Client: What is the target, and where is the site?

Consultant: It is a phage tail terminator protein from Zoogloea sp., possibly a single domain. The site spans strands and an adjacent helical surface.

Client: The target sequence is: MIPDLPSVVTARLRAECAVLRDVGSAAGLDAVEDHLAAVPAAYVIPLAERPTEPPTAAQFSQLVDVAVGVVVVVSNASAYGERDISELVAVRRAVFAALLSWVPEGCLQGFAFGGGCLIKLSNNLLWWQDDFVTNYQEVL

The starting antibody Fv is: VH: QVQLQESGPGLVKPSQTLSLTCTVSGYFMDIIFYDNWIRQHPGKGLEWIGYITLWGDAVYNPSLKSRVTISRDTSKNQFSLKLSSVTAADTAVYYCARRVLFNNYWGQGTLVTVSS VL: DVVMTQSPLSLPVTLGQPASISCRSSQSDLWGLEPYSIEWFQQRPGQSPRLLIYGASNRASGVPDRFSGSGSGTDFTLKISRVEAEDVGVYYCYQSVLFLHTFGQGTKLEIK

Consultant: Numbering runs sequentially along each chain. Antibody residues are marked heavy or light; unmarked ones are the target's. All structures and effects here come from computation, not experiment.

Client: Light Trp31 lies against Ile85 and Val89, its backbone hydrogen-bonded to Arg93. Does light W31D make a better binder?

Consultant: Yes, by prediction, and it becomes the template. The aspartate keeps Val89 and the backbone bond and adds a salt bridge to Arg92. Negative charge probably suits this arginine-bearing helix.

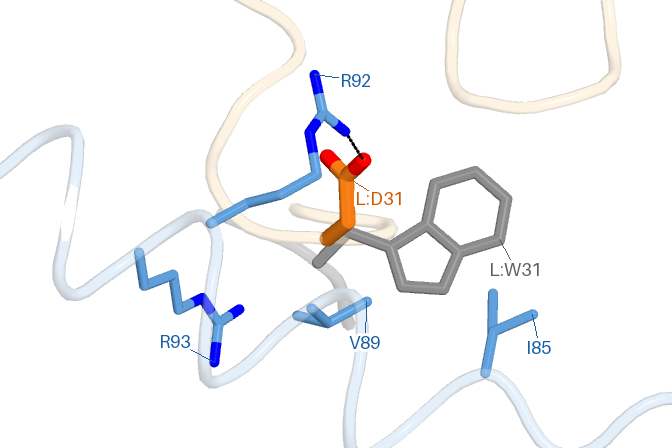
Light W31D near Val89, Arg92 and Arg93, with the old side chain gray, the new orange and target residues blue. Throughout, dashed lines are the polar contacts of just the one model drawn; the text counts only contacts that most of the models share.

Client: Next come heavy Y34V and W55F with light G32S and F99L. The old residues touch, respectively, Cys117; Leu29 and Ile119; Arg93, faintly; and Arg83, Leu118 and Trp128. Would one anticipate lower predicted affinity than the template's?

Consultant: Yes, weaker binding is predicted. The heavy replacements keep their partners, but light Leu99 trades Arg83 and Leu118 for Tyr80, and light Asp31 loses its backbone bond. Either loss might contribute.

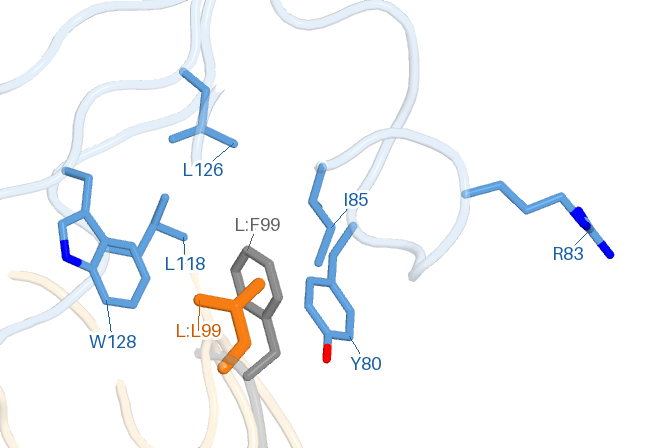
Light F99L near Tyr80, Arg83, Leu118 and Trp128.

Client: Heavy Tyr51 and Thr53 bond to the backbone of Leu118 and Ile119, heavy Val59 touches Leu118, and light Asp31 pairs with Arg92. Indicate whether heavy Y51L, T53Y and V59I with light D31N raise, lower or preserve predicted binding.

Consultant: They lower predicted binding sharply, leaving no reliable model of the complex. Disrupted backbone bonds and the missing charge are plausible, inseparable causes.

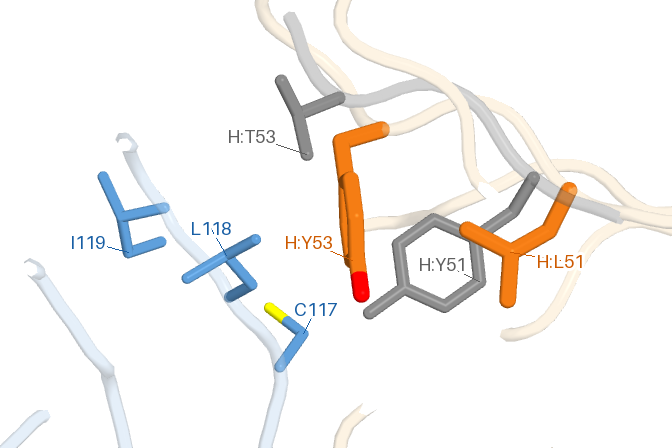
Heavy T53Y and Y51L beside Cys117, Leu118 and Ile119.

Client: Heavy Trp55 contacts Leu29 and Ile119, and heavy Phe102 covers Ala48, Arg50, Asp65 and Val133. Light Ala60 grazes Arg50, which light Ser61 hydrogen-bonds. Any benefit from heavy W55V and F102W with light A60Y and S61W?

Consultant: None; the set is a predicted liability. Heavy Trp102 stays on much the same patch, but heavy Val55 reaches only Lys120, and light Trp61 meets Thr52 instead. Lost hydrophobic cover and hydrogen bonds to Arg50 may explain it.

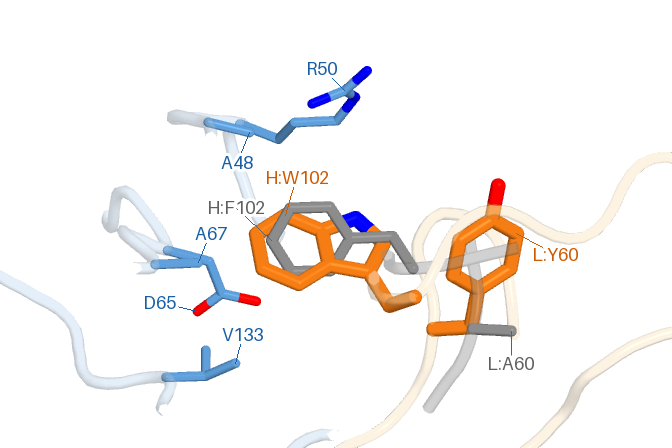
Heavy F102W and light A60Y around Arg50, Asp65 and Val133.

Client: Heavy Thr53 touches Leu118 and bonds to Ile119; light Leu98 nestles against Ile85, Leu88 and Trp128. After heavy T53N and light L98T, is modelled binding more or less avid?

Consultant: Less avid, the models suggest. Heavy Asn53 bonds to the backbone of Leu118 and Ile119, but light Thr98 makes no lasting contact. It is probably too short and polar for that hydrophobic patch.

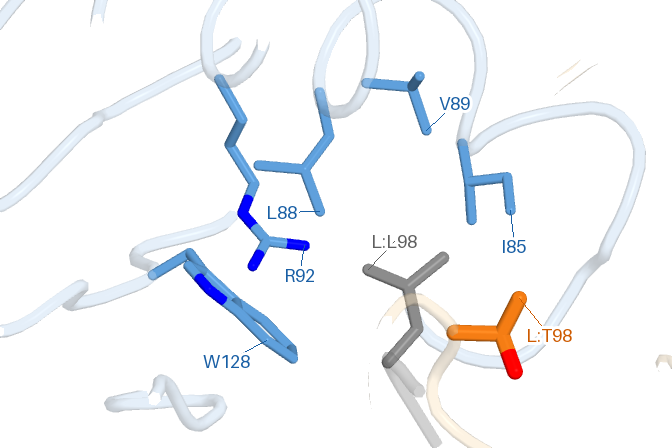
Light L98T near Ile85, Leu88 and Trp128.

Client: Heavy Tyr51 bonds to the Leu118 backbone, and light Ser61 to Arg50. Do heavy Y51R and light S61E improve the binder?

Consultant: No, it is predicted to be far worse, with no dependable placement. Arginine may fit poorly by that hydrophobic strand, though the glutamate could share responsibility.

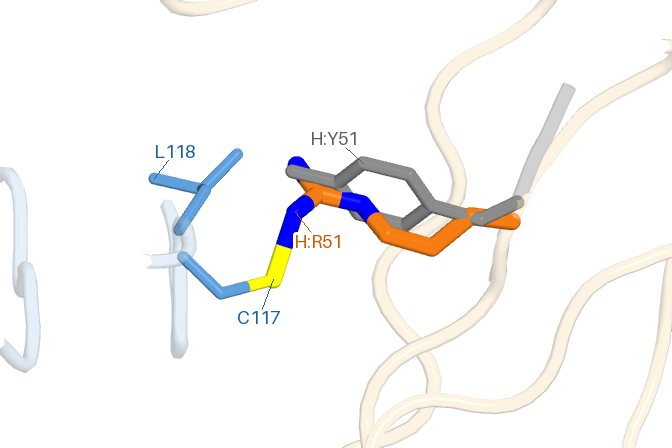
Heavy Y51R beside Cys117 and Leu118.

Client: Consider heavy Y51F, D57T and F102Y with light L98F. Heavy Asp57 touches Lys120 and bonds to the Leu121 backbone; the others sit by Leu118, Val133 and Trp128, respectively. Is this mutant expected to bind less well than the template?

Consultant: Yes, that is the prediction, and the antibody sits differently. Both heavy-chain backbone bonds vanish, heavy Tyr102 leaves its patch, and light Phe98 loses Trp128. The shift obscures individual effects.

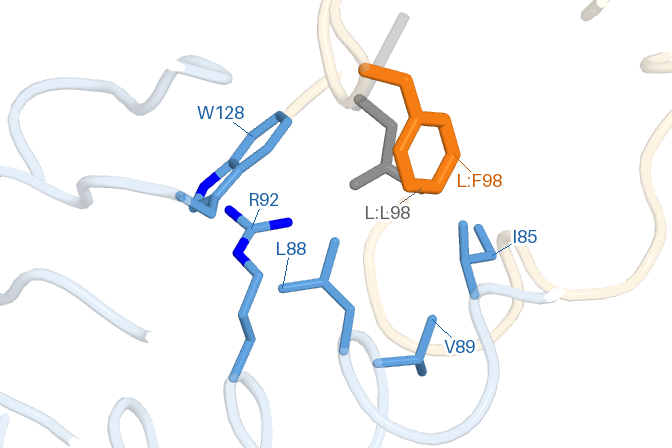
Light L98F near Ile85, Leu88 and Trp128.

Client: Indicate what heavy D57L does alone, replacing that aspartate at Lys120 and Leu121.

Consultant: It lowers predicted binding. Leucine lies along Leu118 through Leu121, but in this template that apparently fails to repay the lost hydrogen bond and the charge beside Lys120.

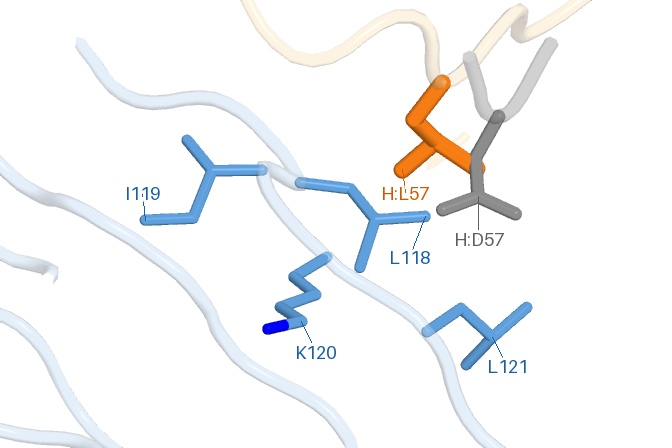
Heavy D57L along Leu118, Ile119, Lys120 and Leu121.

Client: Heavy Tyr34 meets Cys117, and heavy Trp55 meets Leu29 and Ile119. Light Asp31 pairs with Arg92, and light Leu33 touches Arg92 and Phe96. Any benefit from heavy Y34W and W55I with light D31A and L33A?

Consultant: None; they are a computed liability. Heavy Trp34 keeps Cys117, but heavy Ile55 misses Leu29, and neither alanine reaches Arg92. The smaller side chains and lost salt bridge probably cost grip.

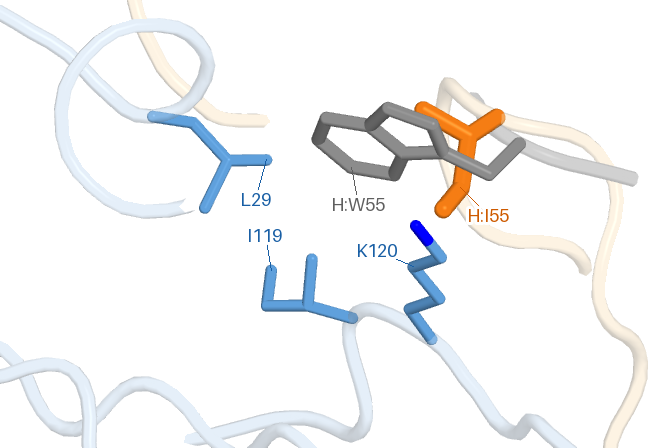
Heavy W55I near Leu29, Ile119 and Lys120.

Client: Another mutant combines heavy D57L and L101P with light E34I and N58R. Heavy Asp57 bonds to Leu121, and heavy Leu101 touches Leu47, Ala67 and Asp131. Light Glu34 has no steady partner; light Asn58 bonds to the Phe113 backbone. Is computed binding more or less avid?

Consultant: More avid, by prediction, so this is the new template. Heavy Leu57 lines Leu118 through Lys120, heavy Pro101 meets Leu47 and Ala48, and heavy Phe102 gains Val66 and Ala67. Light Arg58 bonds to the Gly110 backbone and touches Ala112; light Ile34 stays clear. Since heavy D57L alone fares worse, the gain presumably depends on its companions.

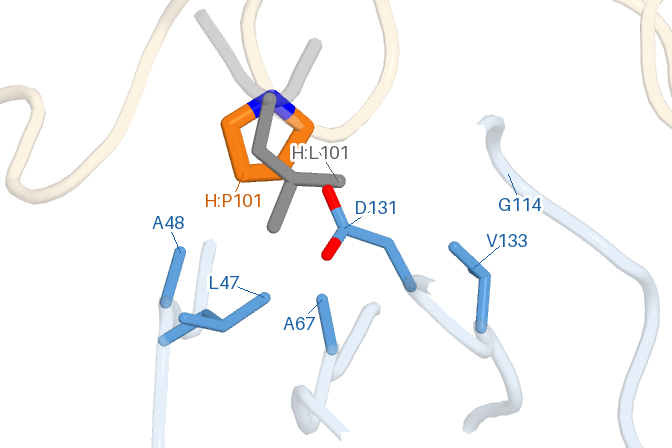
Heavy L101P near Leu47, Ala48, Ala67 and Asp131.

Client: Heavy Phe102 now spans Ala48, Arg50, Asp65 through Ala67, and Val133. Light Leu33 touches Val89, Arg92, Arg93 and Phe96. Do heavy F102A and light L33M make a better binder?

Consultant: No, predicted binding is about the same, and the template stays. Heavy Ala102 keeps only Val133, while light Met33 loses Val89. New bonds to Arg50, a salt bridge from heavy Asp30 and a backbone hydrogen bond from heavy Pro101, may compensate.

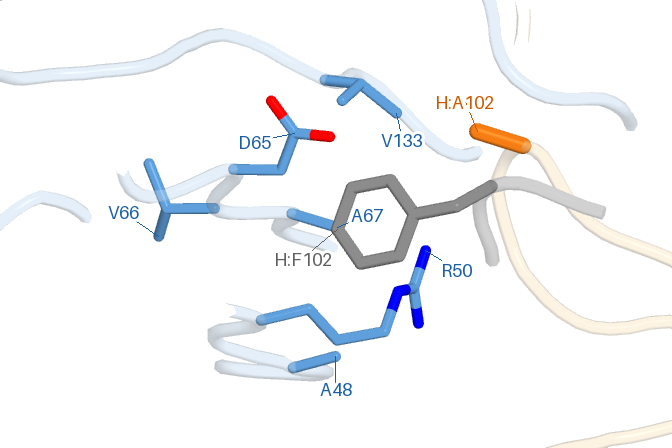
Heavy F102A near Arg50, Asp65 and Val133.

Client: Heavy Tyr51 touches Cys117 and bonds to Leu118, and light Tyr36 rests on Phe96 and Leu100. Light Gly55 and Ser61 skim Phe113 and Arg50, respectively. Would you anticipate a drop in predicted binding from heavy Y51W with light Y36L, G55N and S61G?

Consultant: Yes, a large drop is predicted, with no credible modelled complex. Every mutant replacing heavy Tyr51 loses or shifts its placement, suggesting its hydrogen bond matters, though none changes it alone.

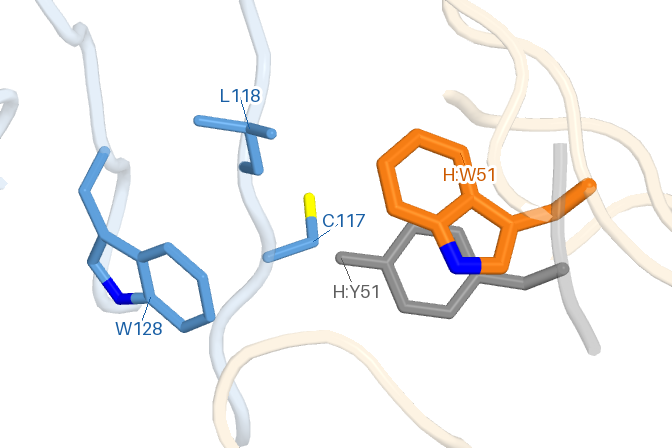
Heavy Y51W near Cys117, Leu118 and Trp128.

Client: Heavy Tyr34 touches Cys117, light Ser37 touches Phe113, light Ile38 has no regular partner, and light Phe99 meets Ile85, Leu118 and Trp128. Indicate the effect of heavy Y34V with light S37V, I38P and F99L.

Consultant: They lower predicted binding. Both valines keep their partners, but light Leu99 loses Ile85, and heavy Arg99 moves its backbone bond from Gly114 to Gly116. Heavy Y34V and light F99L again accompany a decline, so either ring may matter.

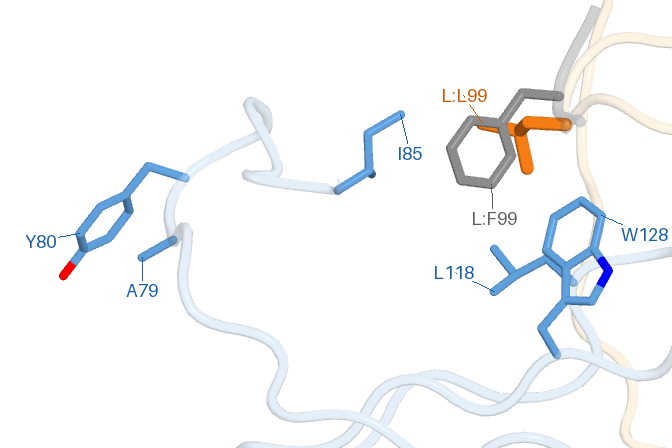
Light F99L near Ile85, Leu118 and Trp128.

Client: Heavy Thr53 now just brushes Cys117 through Ile119, while heavy Phe102 covers its patch around Val133. Any benefit from heavy T53W and F102N?

Consultant: None; they are a large predicted liability, without a trustworthy placement. Another mutant tolerates losing the phenylalanine, so crowding by tryptophan is plausible, as is burying a polar asparagine.

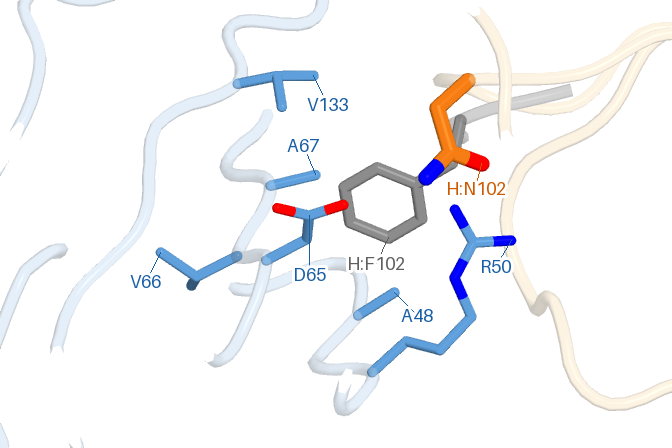
Heavy F102N laid onto the template's pose, near Arg50, Asp65 and Val133.

Client: Heavy Ile32 contacts Leu47 and Gln129; heavy Trp55 contacts Leu29 and Ile119. After heavy I32Y and W55F, is predicted binding more or less avid?

Consultant: More avid, the prediction says, and both carry forward. Heavy Tyr32 lies against Leu29, Ile45 and Leu47 and bonds to the Leu29 backbone, while heavy Phe55 keeps Leu29. Tyrosine's combination of ring and hydroxyl is the likelier cause, though neither mutation is isolated.

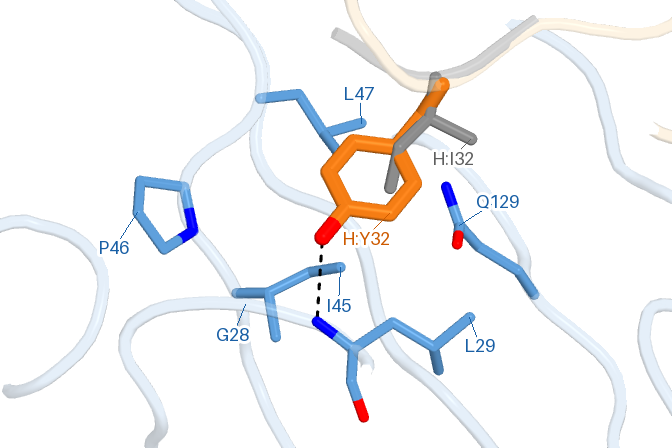
Heavy I32Y near Leu29, Ile45 and Leu47.

Client: Which design is best overall?

Consultant: That one, predicted to bind far better than the start. It carries heavy I32Y, W55F, D57L and L101P with light W31D, E34I and N58R.

Its sequence is: VH: QVQLQESGPGLVKPSQTLSLTCTVSGYFMDIYFYDNWIRQHPGKGLEWIGYITLFGLAVYNPSLKSRVTISRDTSKNQFSLKLSSVTAADTAVYYCARRVPFNNYWGQGTLVTVSS VL: DVVMTQSPLSLPVTLGQPASISCRSSQSDLDGLIPYSIEWFQQRPGQSPRLLIYGASRRASGVPDRFSGSGSGTDFTLKISRVEAEDVGVYYCYQSVLFLHTFGQGTKLEIK

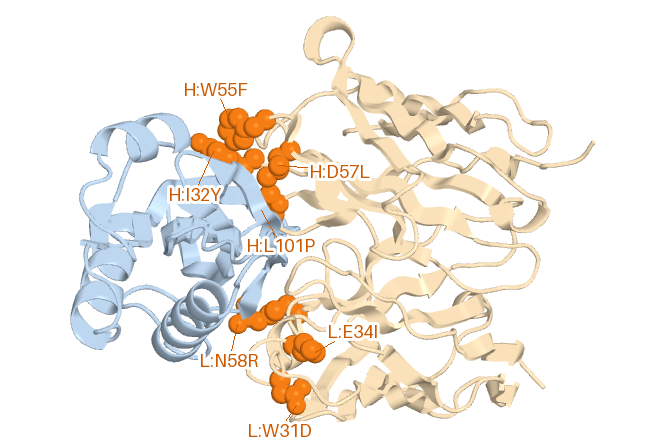
The final complex, target pale blue and binder pale orange, with side chains differing from the start as orange spheres.

Client: What does this target want from a binder?

Consultant: The predictions favor side chains that bond to exposed target backbone: tyrosines at heavy 32 and 51 for Leu29 and Leu118, and arginines at heavy 99 and light 58 for Gly114 and Gly110. They favor hydrophobic cover from light Leu98 and Phe99 over Ile85 and Trp128, light Leu33 and Tyr36 over Phe96, and an aromatic heavy 55 against Leu29. Aspartate beats tryptophan at light 31, although its salt bridge is not among the final model's main contacts. Heavy Phe102 covers a broad patch but appears replaceable when Arg50 finds other partners.

They disfavor replacing heavy Tyr51, large rings at heavy 53, a small polar light 98, and heavy Leu57 without accompanying changes. Most of these lessons come from combined mutations and remain inferences.